The target is a DUF3127 domain-containing protein from the FCB group of bacteria, and the sequence used here may be just one domain of it.

Target sequence: MDLKITGTVKKLLEEQSGESQKGPWRKQEFILETEGNYPKQICIVQWGDNIDSFGVQIDERVTVSIDIASREYNERWYTDVKAWKVEREGSGGTPPMPDDEPFPDPAESGDGDGDGDDGLPF

The binder is a 68-residue miniprotein with three helices, starting from this sequence: GGASAAEEVAPVYRDFQRILERYRRERSKELERQLEDLLAIMSNILSAAPNPAAQEKYREAMRLFAAQ

Here is the predicted structure of the unmutated complex.
């Protein structure tokens, strides 16, 4: 089931980066304010090339597809909200059709399970 | 929380190193998942409270995991 949130981008936090043997990694969070009578603010993380392809900007209304996961350490739970798709009404209308590029690097993302490869460096 | 990011990351990084050593000798999906969780926890701590020294520990952990 896809989890989606529609809201307005209120803030872009400072991008973080580093190096790995699989190449550089990039991470950036943004704050999305939900719609409705009781707006909430949600800190959403985006990884890697998604930062550029999502292209979120302050004051922009977007619908964000998210993945939510938690893990426990020392009896404390850490939860993150990760964006894997951003949609906009009026952002050009037609989604680009995938072309049959003769050699897109086959997405040997290598791993089909669970970690969806939203630009995570591992 | 109330502790600095360096104080919160340090024990997570030490556990990461310990689990990584076991993973090198005994490859399992459970140990791999534990390593990924520890990386995600360090990332989460740093998102809440950026800290250059703690960030370096995180970068090193990422480098070590990617080398596997």
């Amino acid at each position: 089931m896809d989890l989606k949130i529609t809201g307005t981008v209120k803030k872009l936090l400072e991008e973080q980066s580093g190096e790995s043997q699989k190449g550089p990694w990039r991470k950036q969070e943004f704050i999305l304010e939900t719609e409705g009578n009781y707006p909430k603010q949600i800190c959403i993380v985006q990884w890697g090339d998604n930062i550029d392809s999502f292209g979120v900007q302050i004051d922009e209304r977007v619908t964000v597809s998210i993945d939510i996961a938690s893990r426990e350490y020392n009896e404390r739970w850490y939860t993150d909200v990760k964006a894997w798709k951003v949609e906009r009404e009026g952002s050009g209308g037609t989604p680009p059709m995938p072309d049959d590029e003769p050699f897109p690097d086959p997405a040997e993302s290598g791993d089909g399970d669970g970690d969806g490869d939203d630009g995570l460096p591992f | 929380g109330g502790a600095s990011a360096a104080e919160e990351v340090a024990p997570v990084y030490r556990d990461f190193q310990r689990i990584l050593e076991r993973y090198r000798r005994e490859r399992s999906k459970e140990l791999e998942r534990q390593l990924e969780d520890l990386l995600a926890i360090m990332s989460n701590i740093l998102s809440a409270a950026p800290n250059p020294a703690a960030q370096e520990k995180y970068r090193e952990a990422m480098r070590l995991f990617a080398a596997q």

The site lies mostly on the target's strands, where the aromatic Trp25, Tyr73 and Tyr78 sit among charged residues such as Lys27, Glu29, Arg71 and Arg76. The binder's first helix meets Tyr73 and Arg76, its second runs from Arg71 across to Glu29, and its third reaches Trp25. All structures and outcomes here are computed predictions, and no binding has been measured.

Each trial alters the incumbent, the best design so far. Replaced residues always belong to the binder, and the residues they touch belong to the target.

## Trial 1

Asp15 to Gln changes a helix 1 residue that lies against Tyr73 and hydrogen bonds to it. Ala66 to Met changes a helix 3 residue that only grazes Ser20, Gln21 and Lys22.

The variant ranks higher and becomes the incumbent. Met66 settles against Ser20 and Pro121, while Gln15 loses the hydrogen bond. The longer, nonpolar methionine probably gains enough to outweigh that loss, though neither replacement is tested alone.

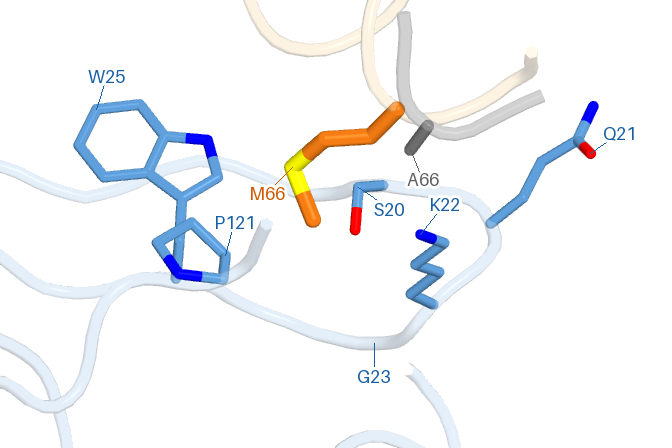
Ala66 to Met near target Ser20, Trp25 and Pro121, with the old side chain gray, the new one orange and target residues blue. In every panel, a dashed line is a polar contact in that particular model; some don't hold up in repeat predictions, and the text doesn't count them.

## Trial 2

Glu8 to Lys reverses a helix 1 charge in faint contact with Arg76. In helix 2, Leu39 to Met and Ala40 to Leu alter residues resting on Phe122 and Arg71, respectively.

The combination is predicted to be severely damaging and is dropped. The binder can no longer be placed reliably, so its contacts are unknown. Repulsion from Arg76 and crowding at Arg71 are both plausible.

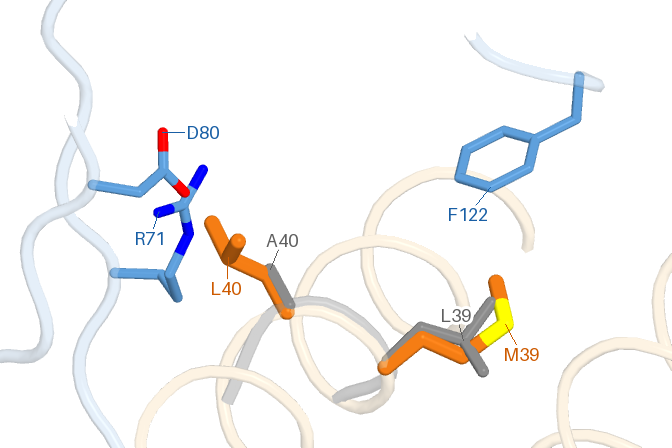
Ala40 to Leu and Leu39 to Met, overlaid on the earlier pose beside target Arg71, Asp80 and Phe122.

## Trial 3

Gln15 to Asp restores the original residue where glutamine only brushes Tyr73. Arg63 to Thr shortens a helix 3 side chain that hardly reaches Glu19.

This design is predicted to bind better and takes over as incumbent. Asp15 recovers its hold on Tyr73, and Thr63 sits against Ser20 while hydrogen bonding to Trp25. Nearby, binder Tyr58 shifts from Trp25 to Lys27, binder Gln68 gains a backbone hydrogen bond with Lys22, and binder Met66 leaves Ser20. Both replacements add hydrogen bonds, so either could contribute.

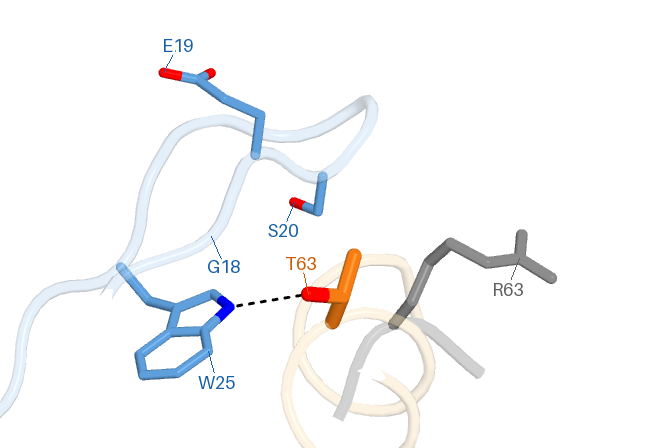
Arg63 to Thr beside target Glu19, Ser20 and Trp25.

## Trial 4

Ser43 to Gln, in helix 2, and Tyr58 to Trp, in helix 3, both replace residues that hydrogen bond to Lys27.

The pair is predicted to be tolerated, with no clear gain, so the incumbent stays. Both new side chains touch Lys27 without hydrogen bonding to it. Trp58 also spreads over Gln16, Trp25 and Trp47, and binder Arg59 gains a hydrogen bond to Gln16. These additions may roughly repay what is lost.

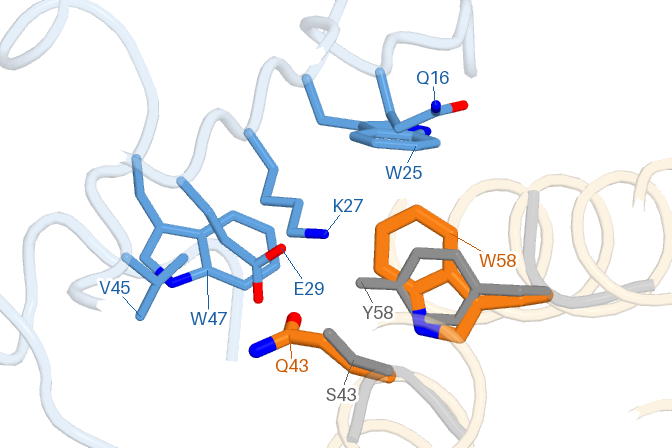
Tyr58 to Trp and Ser43 to Gln among target Gln16, Trp25, Lys27 and Trp47.

## Trial 5

Ala40 to Trp enlarges the residue facing Arg71. Arg59 to Leu and Met66 to Tyr change helix 3 residues that lean on Trp25.

The result ranks far lower and is set aside. Trp40 touches a broad patch including Arg71, Tyr78 and Asp80, Leu59 meets Gly18 and Trp25, and Tyr66 lies on Pro121. However, binder Thr63 and Gln68 lose their hydrogen bonds. The bulky tryptophan may wedge the binder out of position, since touching more surface need not mean fitting better.

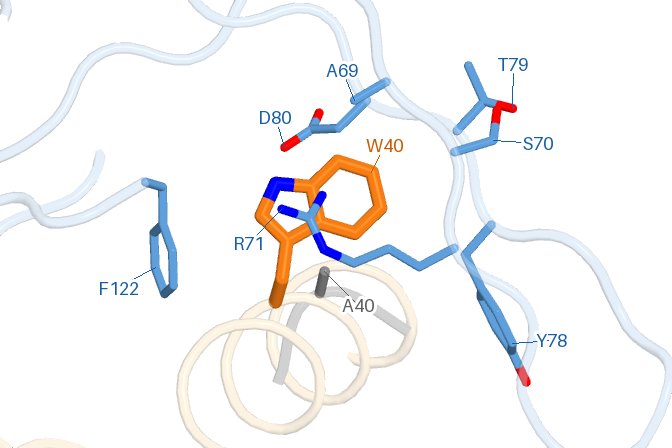
Ala40 to Trp with target Arg71, Tyr78, Asp80 and Phe122.

## Trial 6

Ile41 to Trp alters a helix 2 residue nestled among Arg71, Tyr73 and Tyr78. Thr63 to Trp and Met66 to Ile replace, respectively, a hydrogen-bonding partner and a packing partner of Trp25.

Predicted binding is much worse, and the incumbent remains. No trustworthy arrangement of the complex emerges. Tryptophan may be too large at position 41, position 63 or both.

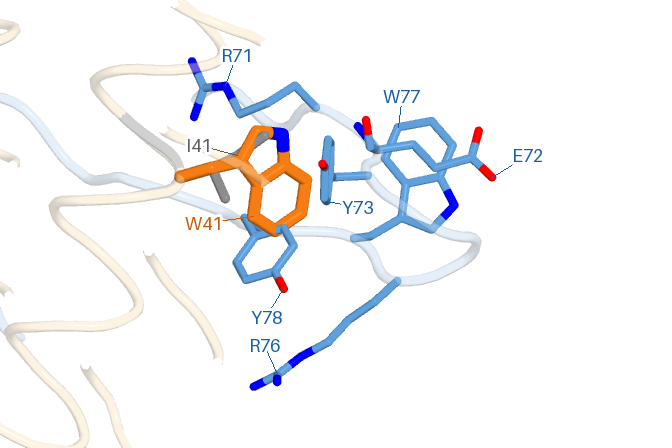
Ile41 to Trp, superimposed on the earlier pose near target Arg71, Tyr73 and Tyr78.

## Trial 7

Gln34 to Glu changes a helix 2 residue with no lasting target contact. Thr63 to Asn changes the one that touches Ser20 and hydrogen bonds to Trp25.

The ranking is essentially unchanged, and neither is kept. Glu34 likewise finds no partner, while Asn63 preserves the Trp25 bond and also bonds to the backbone of Glu19. Position 63 seems to accept different short polar side chains.

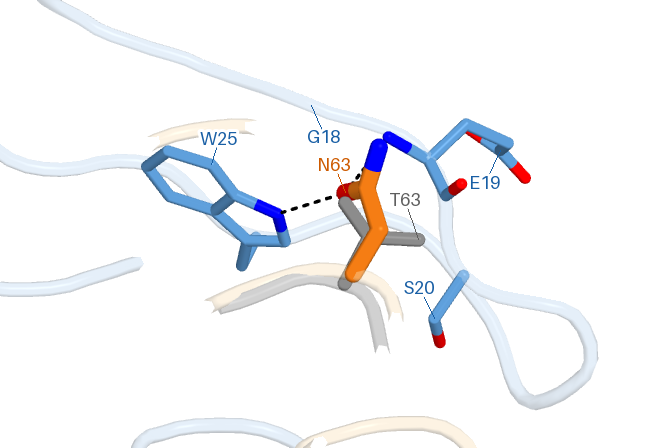
Thr63 to Asn near target Glu19, Ser20 and Trp25, with the old binder laid onto the new pose.

## Trial 8

Pro11 to Tyr changes a helix 1 residue whose backbone hydrogen bonds to Tyr73. In helix 2, Ser43 to Asp and Ser47 to Met replace serines bonded to Lys27 and Glu29, respectively.

Together they are predicted to be damaging and are discarded. Tyr11 only skims Tyr73, and Met47 rests on Glu29 and Cys43 without a hydrogen bond. Asp43 forms a salt bridge with Lys27 but also approaches the negative Glu29. That repulsion and the lost bonds probably outweigh the new attraction.

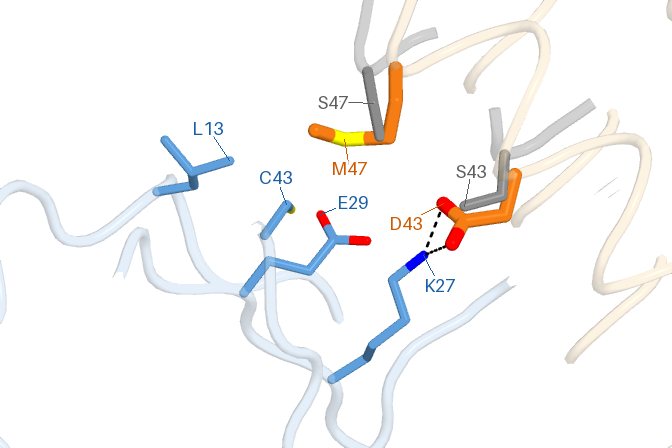
Ser43 to Asp and Ser47 to Met beside target Lys27, Glu29 and Cys43.

## Trial 9

Ala3 to Pro falls in a loop with no steady target partner. Ser47 to Arg and Thr63 to Asp replace residues that hydrogen bond to Glu29 and Trp25, respectively.

The set is predicted to be advantageous, and all three enter the incumbent. Arg47 forms salt bridges with Glu29 and Asp80 and lies against Cys43. Asp63 keeps the Trp25 bond, rests on Glu19 and bonds to its backbone. Binder Asn44 switches its hydrogen bond from the Thr79 backbone to Asp80.

Arginine's reach and positive charge likely suit the acidic patch, while aspartate is a good acceptor for backbone and indole NH groups. The contacts suggest no role for Pro3.

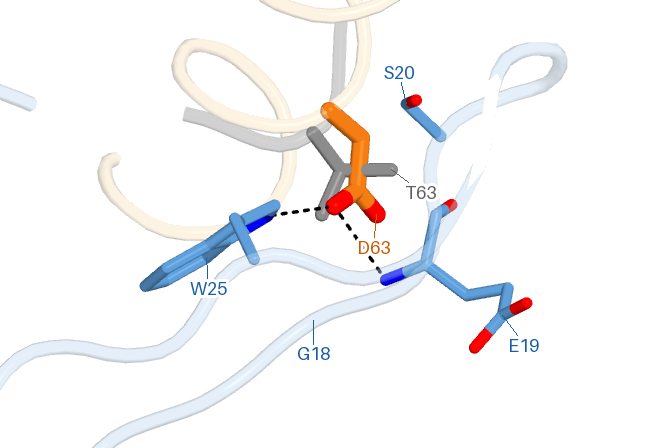
Thr63 to Asp with target Gly18, Glu19, Ser20 and Trp25.

## Trial 10

Glu36 to Tyr changes a helix 2 residue lying on Phe122. Asp63 to Glu lengthens the side chain bonded to Glu19 and Trp25, and Met66 to Val shortens one resting on Trp25.

This variant ranks lower and is not kept. Tyr36 still meets Phe122, and Val66 touches Ser20, Trp25 and Pro121, but Glu63 loses its hydrogen bonds. Its charge is unchanged, which suggests that length matters here.

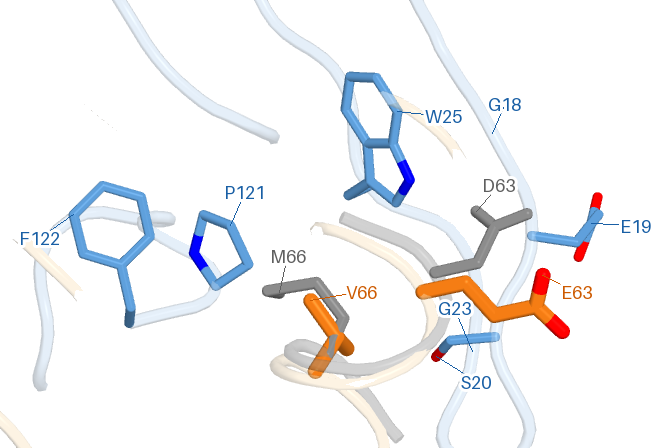
Met66 to Val and Asp63 to Glu near target Glu19, Ser20, Trp25 and Pro121.

## Trial 11

Glu8 to Asp shortens a residue that now forms a salt bridge with Arg76. Asp15 to Gln and Ser43 to Thr change the hydrogen-bonding partners of Tyr73 and Lys27.

The design is predicted to bind worse, so the incumbent holds. Thr43 keeps its bond, but Asp8 loses Arg76, Gln15 scarcely meets Tyr73, and binder Pro11 loses its backbone bond. A loosened helix 1 is the likely cause, consistent with Gln15 having been merely carried along in trial 1.

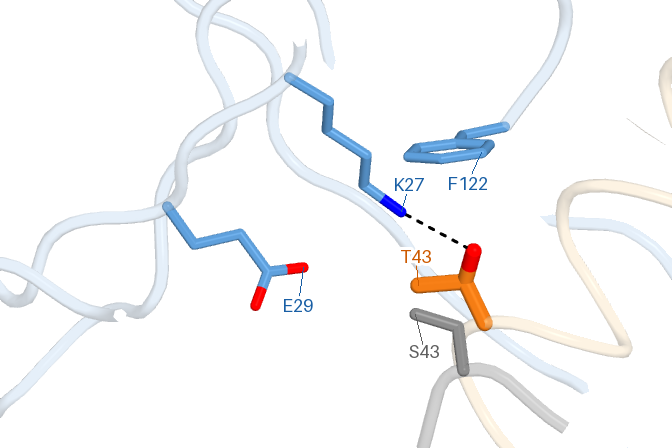
Ser43 to Thr beside target Lys27, Glu29 and Phe122.

## Trial 12

Glu8 to Asp is now paired with Asp37 to Glu in helix 2. The old residues form salt bridges with Arg76 and Arg71, respectively.

The swap ranks lower and is dropped. Asp8 again has no stable partner, and Glu37 touches Arg71 without the salt bridge. Both charges are preserved, so these pairings appear to depend on exactly where each carboxylate sits.

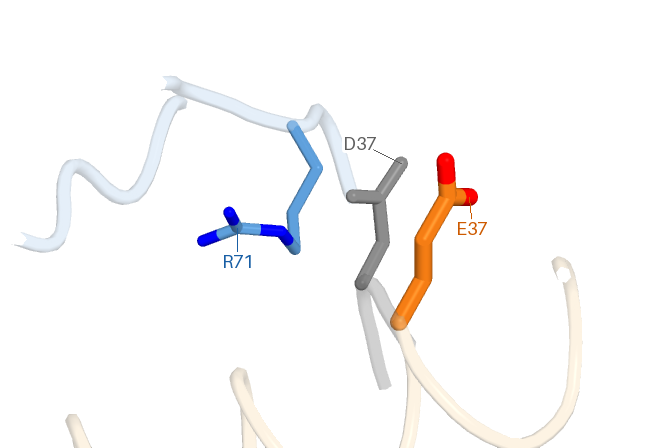
Asp37 to Glu next to target Arg71.

## Trial 13

Pro11 to Leu changes the residue whose backbone bonds to Tyr73. In helix 3, Met62 to Tyr replaces a side chain set among Trp25, Trp47 and Phe122, and Phe65 to Leu replaces one that grazes Phe122.

These are predicted to be strongly damaging, and none is retained. Leu11 loses the backbone bond, Tyr62 keeps the tryptophans but loses Phe122, and Leu65 just brushes Leu120. Flexible methionine may fit this aromatic cluster better than a rigid ring, though the contacts do not fully explain so large a drop.

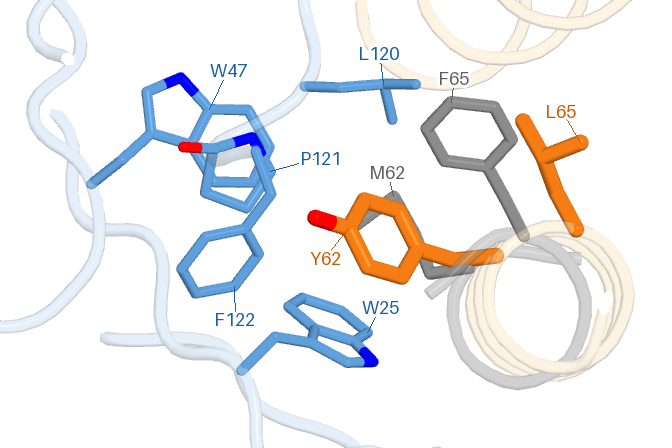
Met62 to Tyr and Phe65 to Leu among target Trp25, Trp47, Leu120 and Phe122.

## Trial 14

Asp37 to His replaces the acid paired with Arg71, and Phe65 to Met changes the residue at the edge of Phe122.

The incumbent stays, as this variant is predicted to bind worse. Met65 makes fuller contact with Phe122, but His37 touches Arg71 without a salt bridge, and binder Asp15 no longer lies against Tyr73. As in trial 12, losing the charge pairing probably contributes.

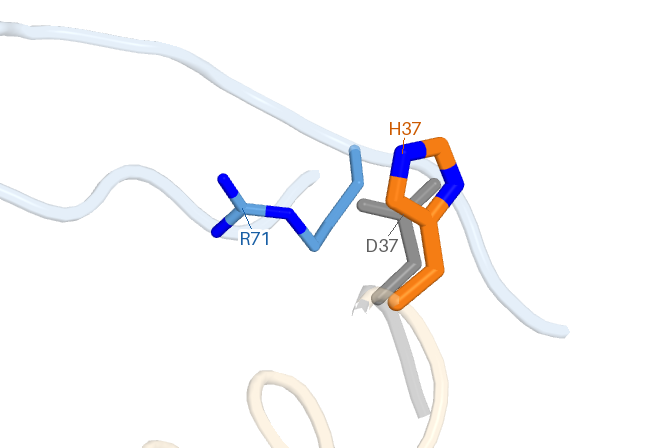
Asp37 to His next to target Arg71.

## Trial 15

Asn44 to Tyr changes a helix 2 residue that rests on Tyr78 and hydrogen bonds to Asp80. Ala67 to Gln extends a helix 3 residue lightly touching Ser20, Gln21 and Lys22.

The pair ranks lower and is set aside. Gln67 settles on Ser20 and Gln21, and Tyr44 retains Tyr78, but target Asp80 loses both its hydrogen bond and its salt bridge with binder Arg47. The larger ring seems to disrupt a shared polar network.

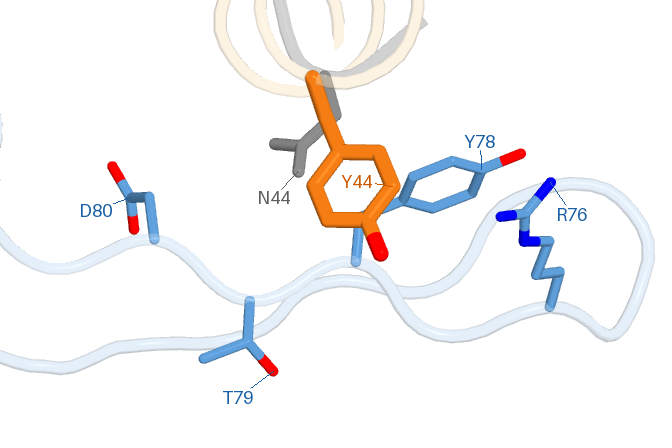
Asn44 to Tyr with target Arg76, Tyr78, Thr79 and Asp80.

## Trial 16

Glu36 to Phe changes the residue against Phe122. Arg47 to Ser restores the starting residue where arginine bridges Glu29 and Asp80.

The replacements are predicted to be damaging and are not adopted. Phe36 leaves Phe122 and only skims Arg71. Ser47 hydrogen bonds to Glu29 alone, and binder Asn44 returns from Asp80 to the Thr79 backbone. This reversal supports a role for Arg47 in trial 9, without isolating it.

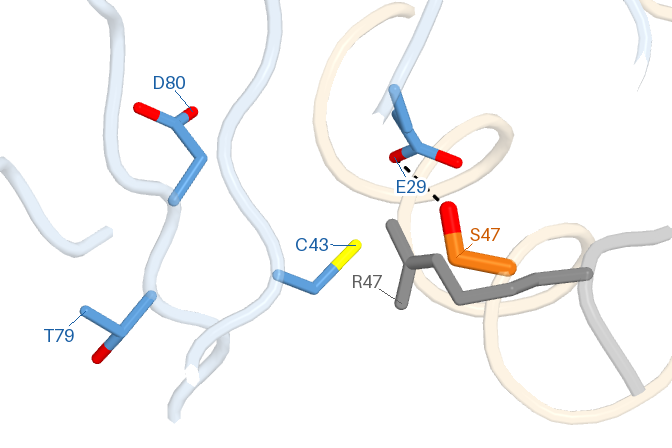
Arg47 to Ser beside target Glu29, Cys43, Thr79 and Asp80.

## The resulting design

The best design overall comes from trial 9 and has this sequence: GGPSAAEEVAPVYRDFQRILERYRRERSKELERQLEDLLAIMSNILRAAPNPAAQEKYREAMDLFMAQ

It differs from the start by Ala3 to Pro, Ser47 to Arg, Arg63 to Asp and Ala66 to Met. It ranks far higher than the starting design, and its interface is predicted with confidence.

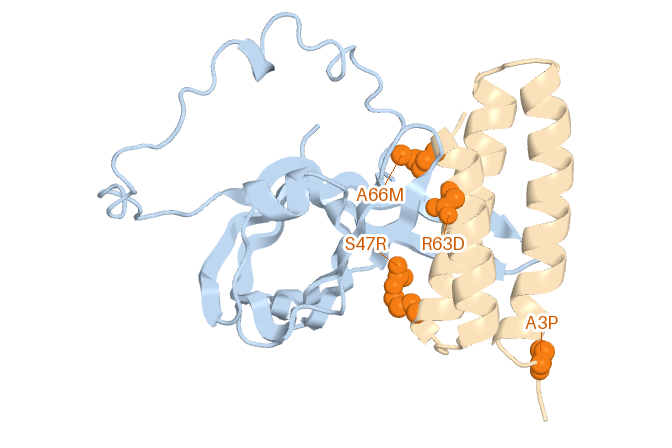
The whole final complex, with the target pale blue, the binder pale orange and side chains that differ from the start as orange spheres.

## What the target wants

Along helix 2, the predictions favor complementary charges with suitable reach: Asp37 for target Arg71, and Arg47 for target Glu29 and Asp80, supported by binder Asn44. Between them, the nonpolar Ala40 lies against target Arg71, and Ile41 fits among that arginine, Tyr73 and Tyr78. On helix 1, they favor Glu8 reaching target Arg76, with Pro11 and Asp15 holding target Tyr73.

On helix 3, they favor methionines at 62 and 66 against target Trp25, and a short hydrogen-bond acceptor at 63, whether Asp, Thr or Asn. Binder positions 43 and 58 allow some variation, accepting Gln and Trp together.

Because replacements are always tried in groups, the cautions are inferences. The predictions argue against bulky residues at binder positions 40, 41, 44 and 63, an aromatic ring at 62, and a negative charge at 43 beside target Glu29. They also discourage treating Asp and Glu as interchangeable at binder positions 8, 37 and 63, where a single methylene group can decide whether a polar contact forms.